The target is a fungal lipase-like domain-containing protein from Panagrolaimus davidi, possibly one domain of the full protein.

Target sequence: MLLLKVSVLLFAVNLASTQFSHDQSVKMINFVAASFTPFMGHDYTPAMACFEKSYPKGNWFVLYTFNLQPCKIKDQCVLWIVSSDKYKIILFAFKGVIGKSDINQTALENIESYIPWIIGNISYGQVNADISKASNGALNIIAPLVAAHHNYDFAFTGHSYGGAIASLTALNVKLALKPAGNVSLFTFGNLFFVYSNVVFF

Starting minibinder sequence: DDEFLFALMFFTKNGEGLFEILTNDEAFKKFKKNADKYAKKFKKAFKKKFGKDIPITAEDQIKIIKLLKDGKPEEAKKLFEEIAQ

All structures and binding outcomes here are computational predictions, and none has been measured.

L8→V is predicted to bind worse than the starting design. In the binder's first helix, L8 lies against target residues P144, A147 and A148, a helical patch of small nonpolar side chains. Valine, one carbon shorter, reaches only P144, so the lost coverage of the alanines probably explains the drop. The starting design remains the template, the best design so far and the one that receives the next substitutions.

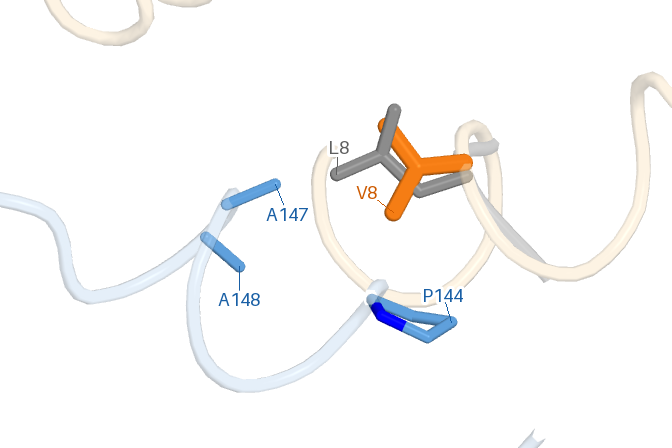
L8→V beside target P144, A147 and A148, with the old side chain in gray, the new one in orange and target residues in blue. These views use one predicted model apiece and draw its polar contacts as dashes; the text counts only contacts that most of the models share.

L18→I/F19→H/K77→Q scores far below the template, and the variant cannot be placed reliably on the target. In the template's second helix, L18 touches target P144 and F19 spans L139, A143, N172, A176 and L177, while K77 in the fifth helix only grazes A148 and H150. A more polar histidine may suit the largely hydrophobic site of F19 poorly, but the effects of the substitutions cannot be separated.

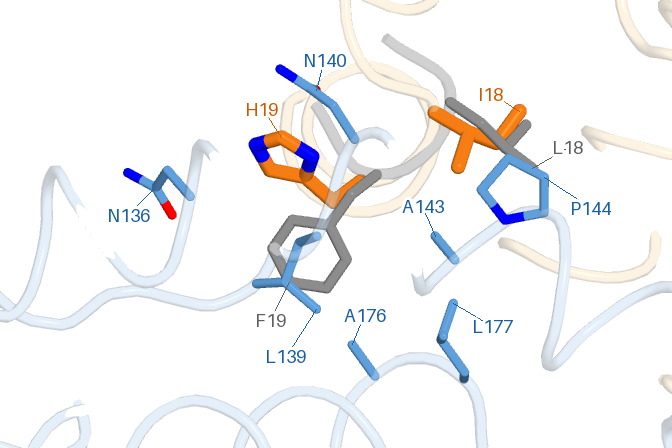
L18→I and F19→H, overlaid on the template's pose, with target residues including L139, A143, P144, A176 and L177.

F19→Y is predicted to be advantageous. Tyrosine keeps an aromatic ring against target L139, A143, N172 and A176 but gives up L177, and binder P73 gains a contact with target A147. The added hydroxyl has no evident hydrogen-bond partner on the target, so the gain may come from a small change in how the binder sits. This variant becomes the template.

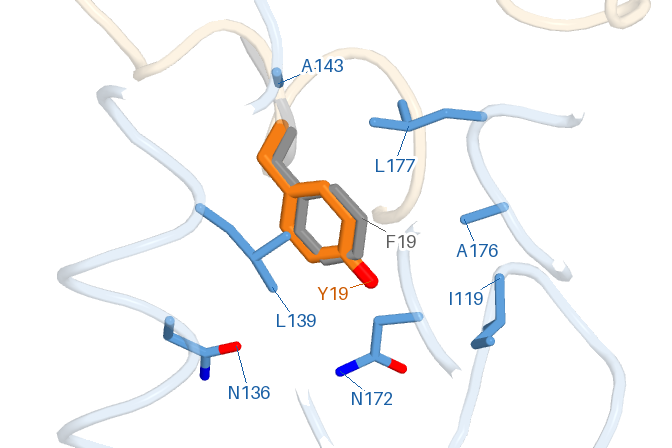
F19→Y among target residues including L139, A143, N172, A176 and L177.

M9→Q/T12→N/F50→Y ranks higher than the Y19 template. In the first helix, Q9 retains methionine's contact with target P144 and adds a hydrogen bond to Y64, on a target strand. Where T12 only brushed target N140 and P144, N12 forms a hydrogen bond to the backbone of N140. Position 50, in the third helix, makes no consistent target contact with either ring, and binder Y19 loses its contact with target N172. The new amides plausibly help by pairing with polar groups beside the nonpolar patch, although no substitution is tested alone. All three join Y19 in the template.

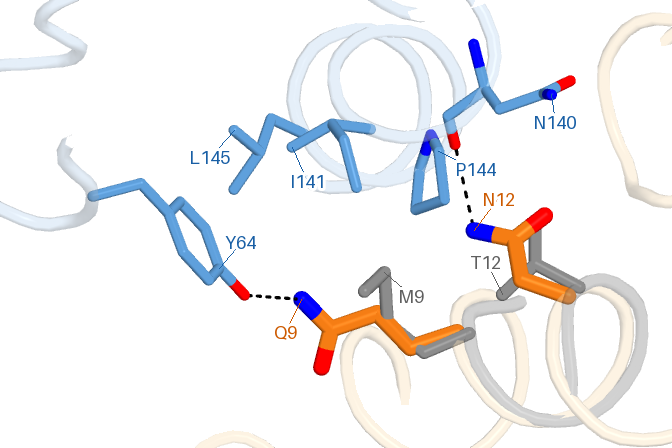
M9→Q and T12→N with target Y64, N140, I141, P144 and L145.

E20→F is predicted to be severely damaging, leaving no dependable model of the complex. E20 follows Y19 in the second helix but has no persistent contact with the target, so the contacts do not explain the result. Exchanging a charged side chain for a large hydrophobic one may disturb the binder itself. The template keeps E20.

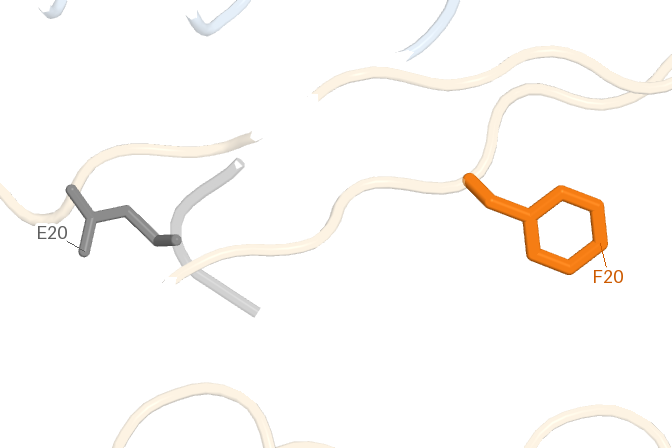
E20→F, overlaid on the template's pose, with no target residue near enough to be drawn.

With D25→T, the variant is a much poorer predicted binder and its position on the target becomes uncertain. D25, early in the third helix, only skims target loop residue N121, which seems too little to account for the loss. The aspartate may help shape the junction between the second and third helices in a way that uncharged, β-branched threonine cannot. D25 stays.

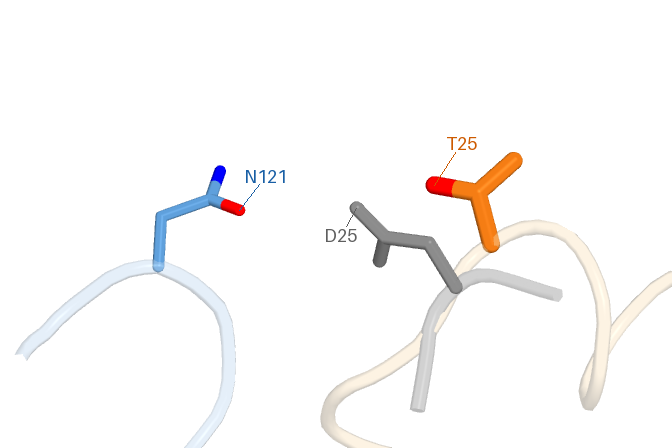
D25→T, overlaid on the template's pose, beside target N121.

E20→F/E74→D/K77→R ranks far lower than the template, again without a trustworthy bound model. In the template's fifth helix, E74 rests against target H150 and K77 lies at the fringe of A148 and H150. Both of these substitutions preserve charge. Since E20→F alone produces the same kind of loss, it could account for the whole result, and little can be concluded about D74 or R77.

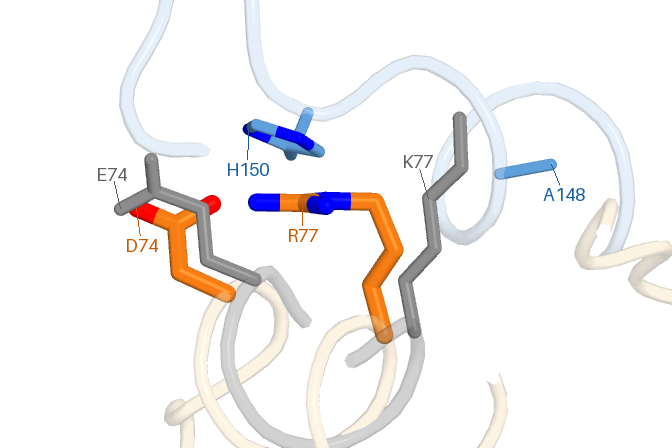
E74→D and K77→R, overlaid on the template's pose, with target A148 and H150.

L18→F/E20→F/K77→R also scores far below the template and yields no reliable binding geometry. Binder L18 now sits against both A143 and P144 on the target, where a phenylalanine ring might be too bulky. However, E20→F is present again and masks whatever F18 or R77 contributes. None of these is carried forward.

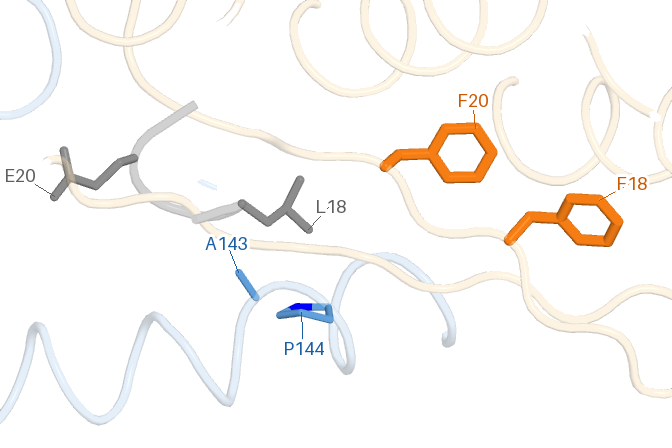
L18→F and E20→F, overlaid on the template's pose, with target A143 and P144.

L5→V/L8→M/Y19→L is predicted to bind much worse. In the first helix, L5 covers target P144, L145 and A148, whereas V5 reaches only A148. M8 keeps the same partners as leucine. L19 still touches target L139 and A143 but trades A176 for L177.

Other contacts shift too: binder N12 gains target P144 and binder T23 gains A176, but L18 leaves P144, Q9 loses its hydrogen bond to Y64, and the backbone hydrogen bond between T23 and target G120 disappears. The smaller side chains at 5 and 19 may let both helices settle differently, though no single substitution can be blamed. The template is unchanged.

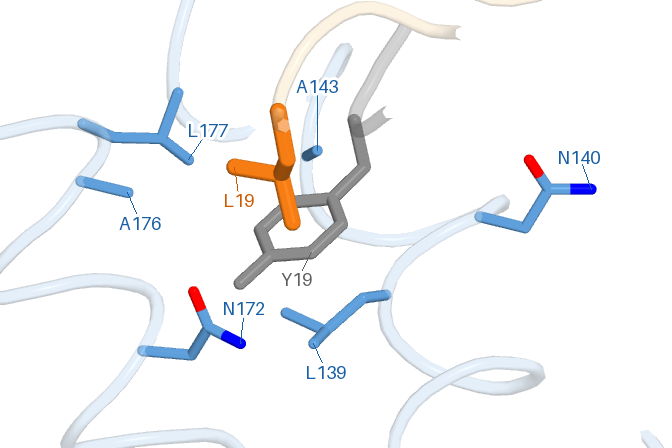
Y19→L with target L139, N140, A143, N172, A176 and L177.

E74→D on its own is predicted to be tolerated, ranking about level with the template. The shorter acidic side chain still meets target H150, so the extra reach of glutamate appears unnecessary. This supports the reading that E20→F drives the loss when the two are combined. With no gain from aspartate, E74 is retained.

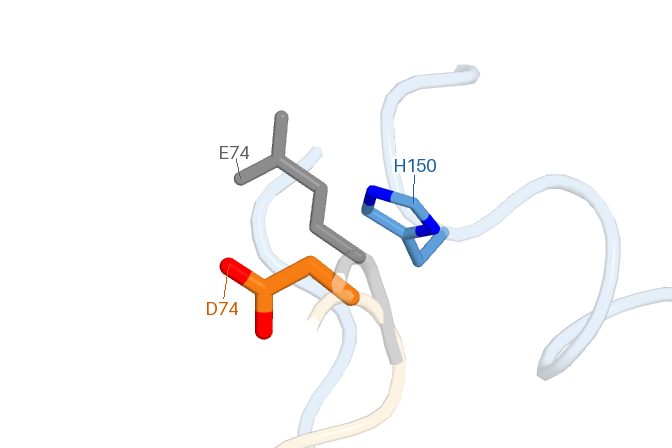
E74→D next to target H150.

L18→M ranks far lower than the template. Methionine touches the same target residues as leucine, A143 and P144, but the surrounding contacts change. Binder L8 loses target A148, and Y19 leaves A143 for N140, where it also makes a hydrogen bond involving the backbone. Binder K77 comes up against target H150. The longer, unbranched side chain may shift the helices away from their fit on the alanines, at a cost the new contacts do not repay. L18 stays.

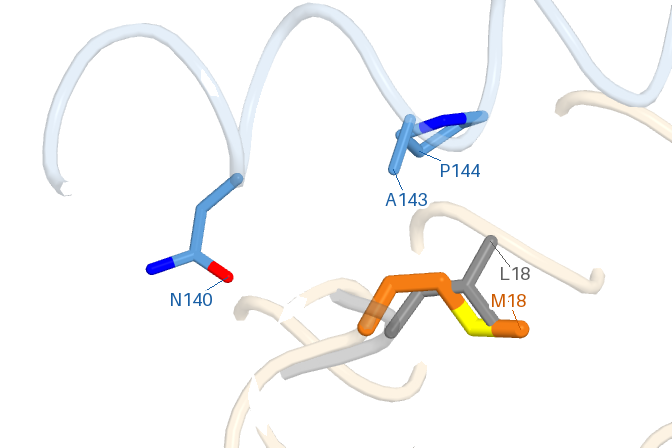
L18→M with target N140, A143 and P144.

E74→V scores about the same as the template and is not adopted. Valine contacts target H150 just as glutamate and aspartate do. Because a small nonpolar residue serves as well as either acid, this contact seems not to depend on a negative charge.

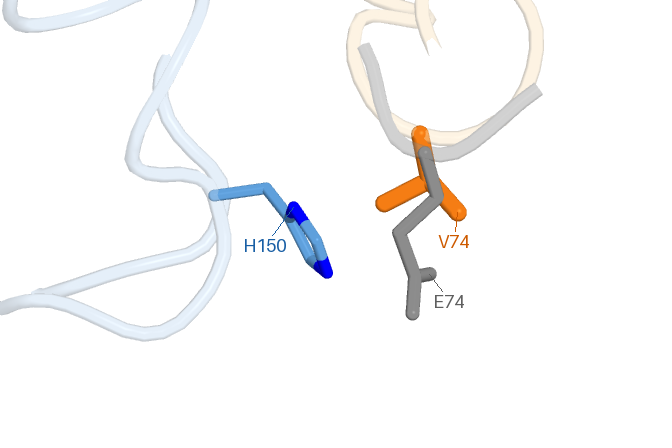
E74→V next to target H150.

D36→P is predicted to be tolerated, with essentially no change in rank. Neither residue at this third-helix position engages the target consistently. Proline often disrupts helices, but any local effect here apparently does not reach the interface. The template keeps D36.

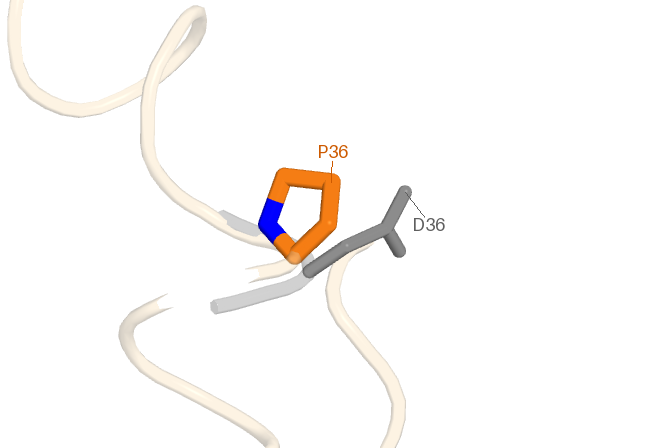
D36→P, with no target residue near enough to be drawn.

A7→F/A58→V/E74→D ranks about level with the template. Positions 7 and 58, in the first and fourth helices, have no lasting target contact before or after substitution, and D74 again touches target H150. The added hydrophobic bulk seems to be accommodated without adding to the interface, and the variant is not carried forward.

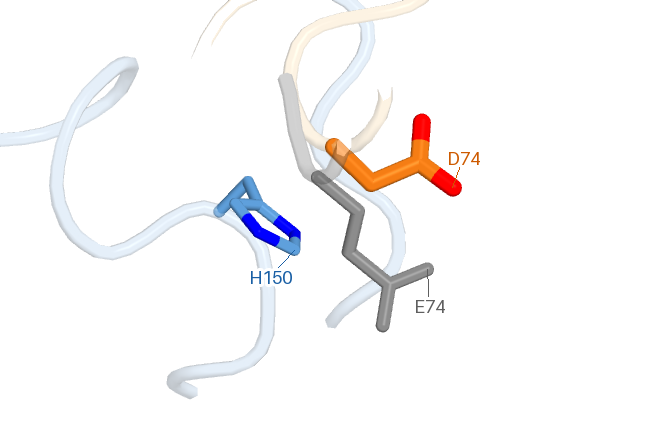
The E74→D substitution of this variant beside target H150.

L5→Y is a poorer predicted binder than the template. Tyrosine keeps leucine's contacts with target P144, L145 and A148 and even adds a hydrogen bond to Y64, so the contacts alone do not explain the decline. The larger, rigid ring may fit this patch less well, or crowd the area where binder Q9 already bonds to Y64. L5 is retained.

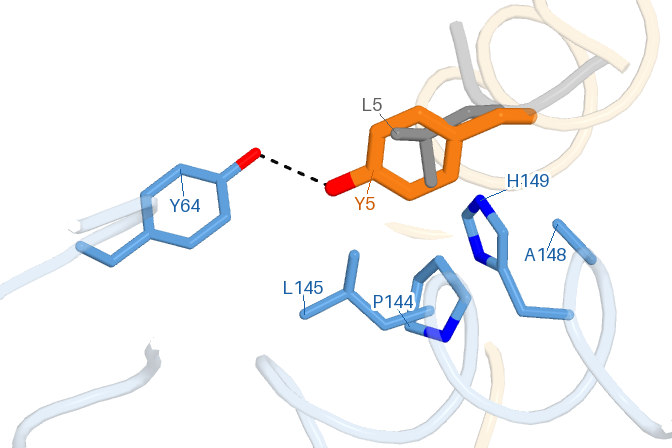
L5→Y with target Y64, P144, L145, A148 and H149.

L22→I leaves predicted binding about the same. L22, in the second helix, is only marginally in contact with target L177, and isoleucine lies against it more fully. That extra hydrophobic contact brings no clear benefit, so the template keeps leucine.

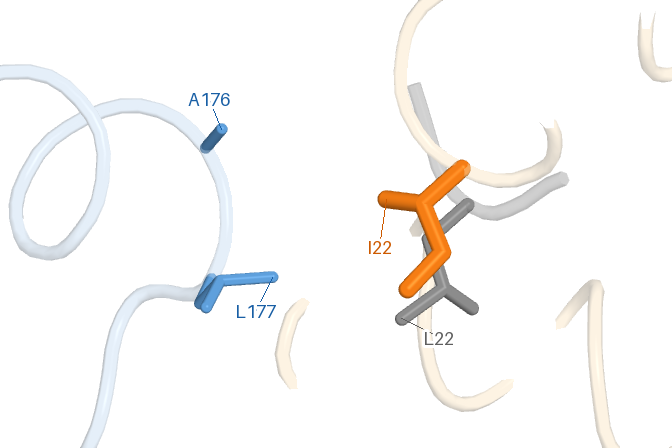
L22→I beside target A176 and L177.

The best design overall carries M9→Q/T12→N/F19→Y/F50→Y. It is predicted to bind better than the starting design, and its interface is modelled with confidence.

Final minibinder sequence: DDEFLFALQFFNKNGEGLYEILTNDEAFKKFKKNADKYAKKFKKAFKKKYGKDIPITAEDQIKIIKLLKDGKPEEAKKLFEEIAQ

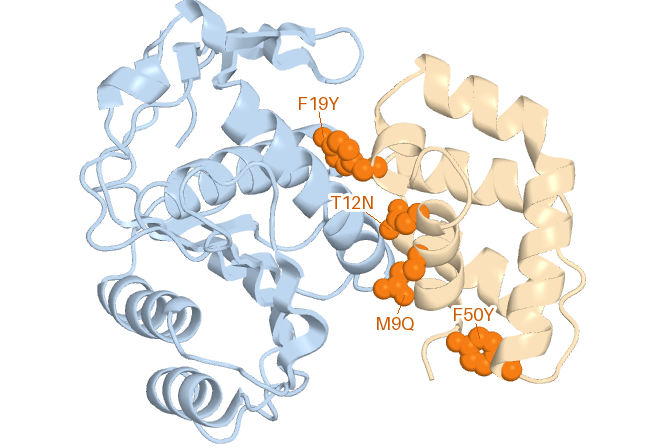
The final complex, with the target in pale blue, the binder in pale orange and the side chains that differ from the start as orange spheres.

The predictions favor a binder that covers the target's helical patch of A143, P144, L145, A147 and A148 with closely fitting hydrophobic side chains. Binder F4, L5, L8 and L18 do this, and leucine is the preferred residue among those tried at 5, 8 and 18. At 19, tyrosine is favored over phenylalanine, with its ring against target L139, A143 and A176.

Around this core, the predictions favor a design with amides at binder positions 9 and 12, hydrogen-bonded to target Y64 and the N140 backbone, although their separate contributions and that of Y50 are unresolved. The backbone of binder T23 bonds to target G120, and binder P73 lies against A147 and H150. Position 74 also meets H150 and is permissive, accepting glutamate, aspartate or valine.

The single substitutions to avoid are valine at 8, tyrosine at 5 and especially methionine at 18, along with phenylalanine at 20 and threonine at 25, where the original acidic residues are favored despite little or no target contact. An added hydrogen bond or hydrophobic contact does not by itself improve predicted binding, and preserving the fit of the first two helices appears to matter more.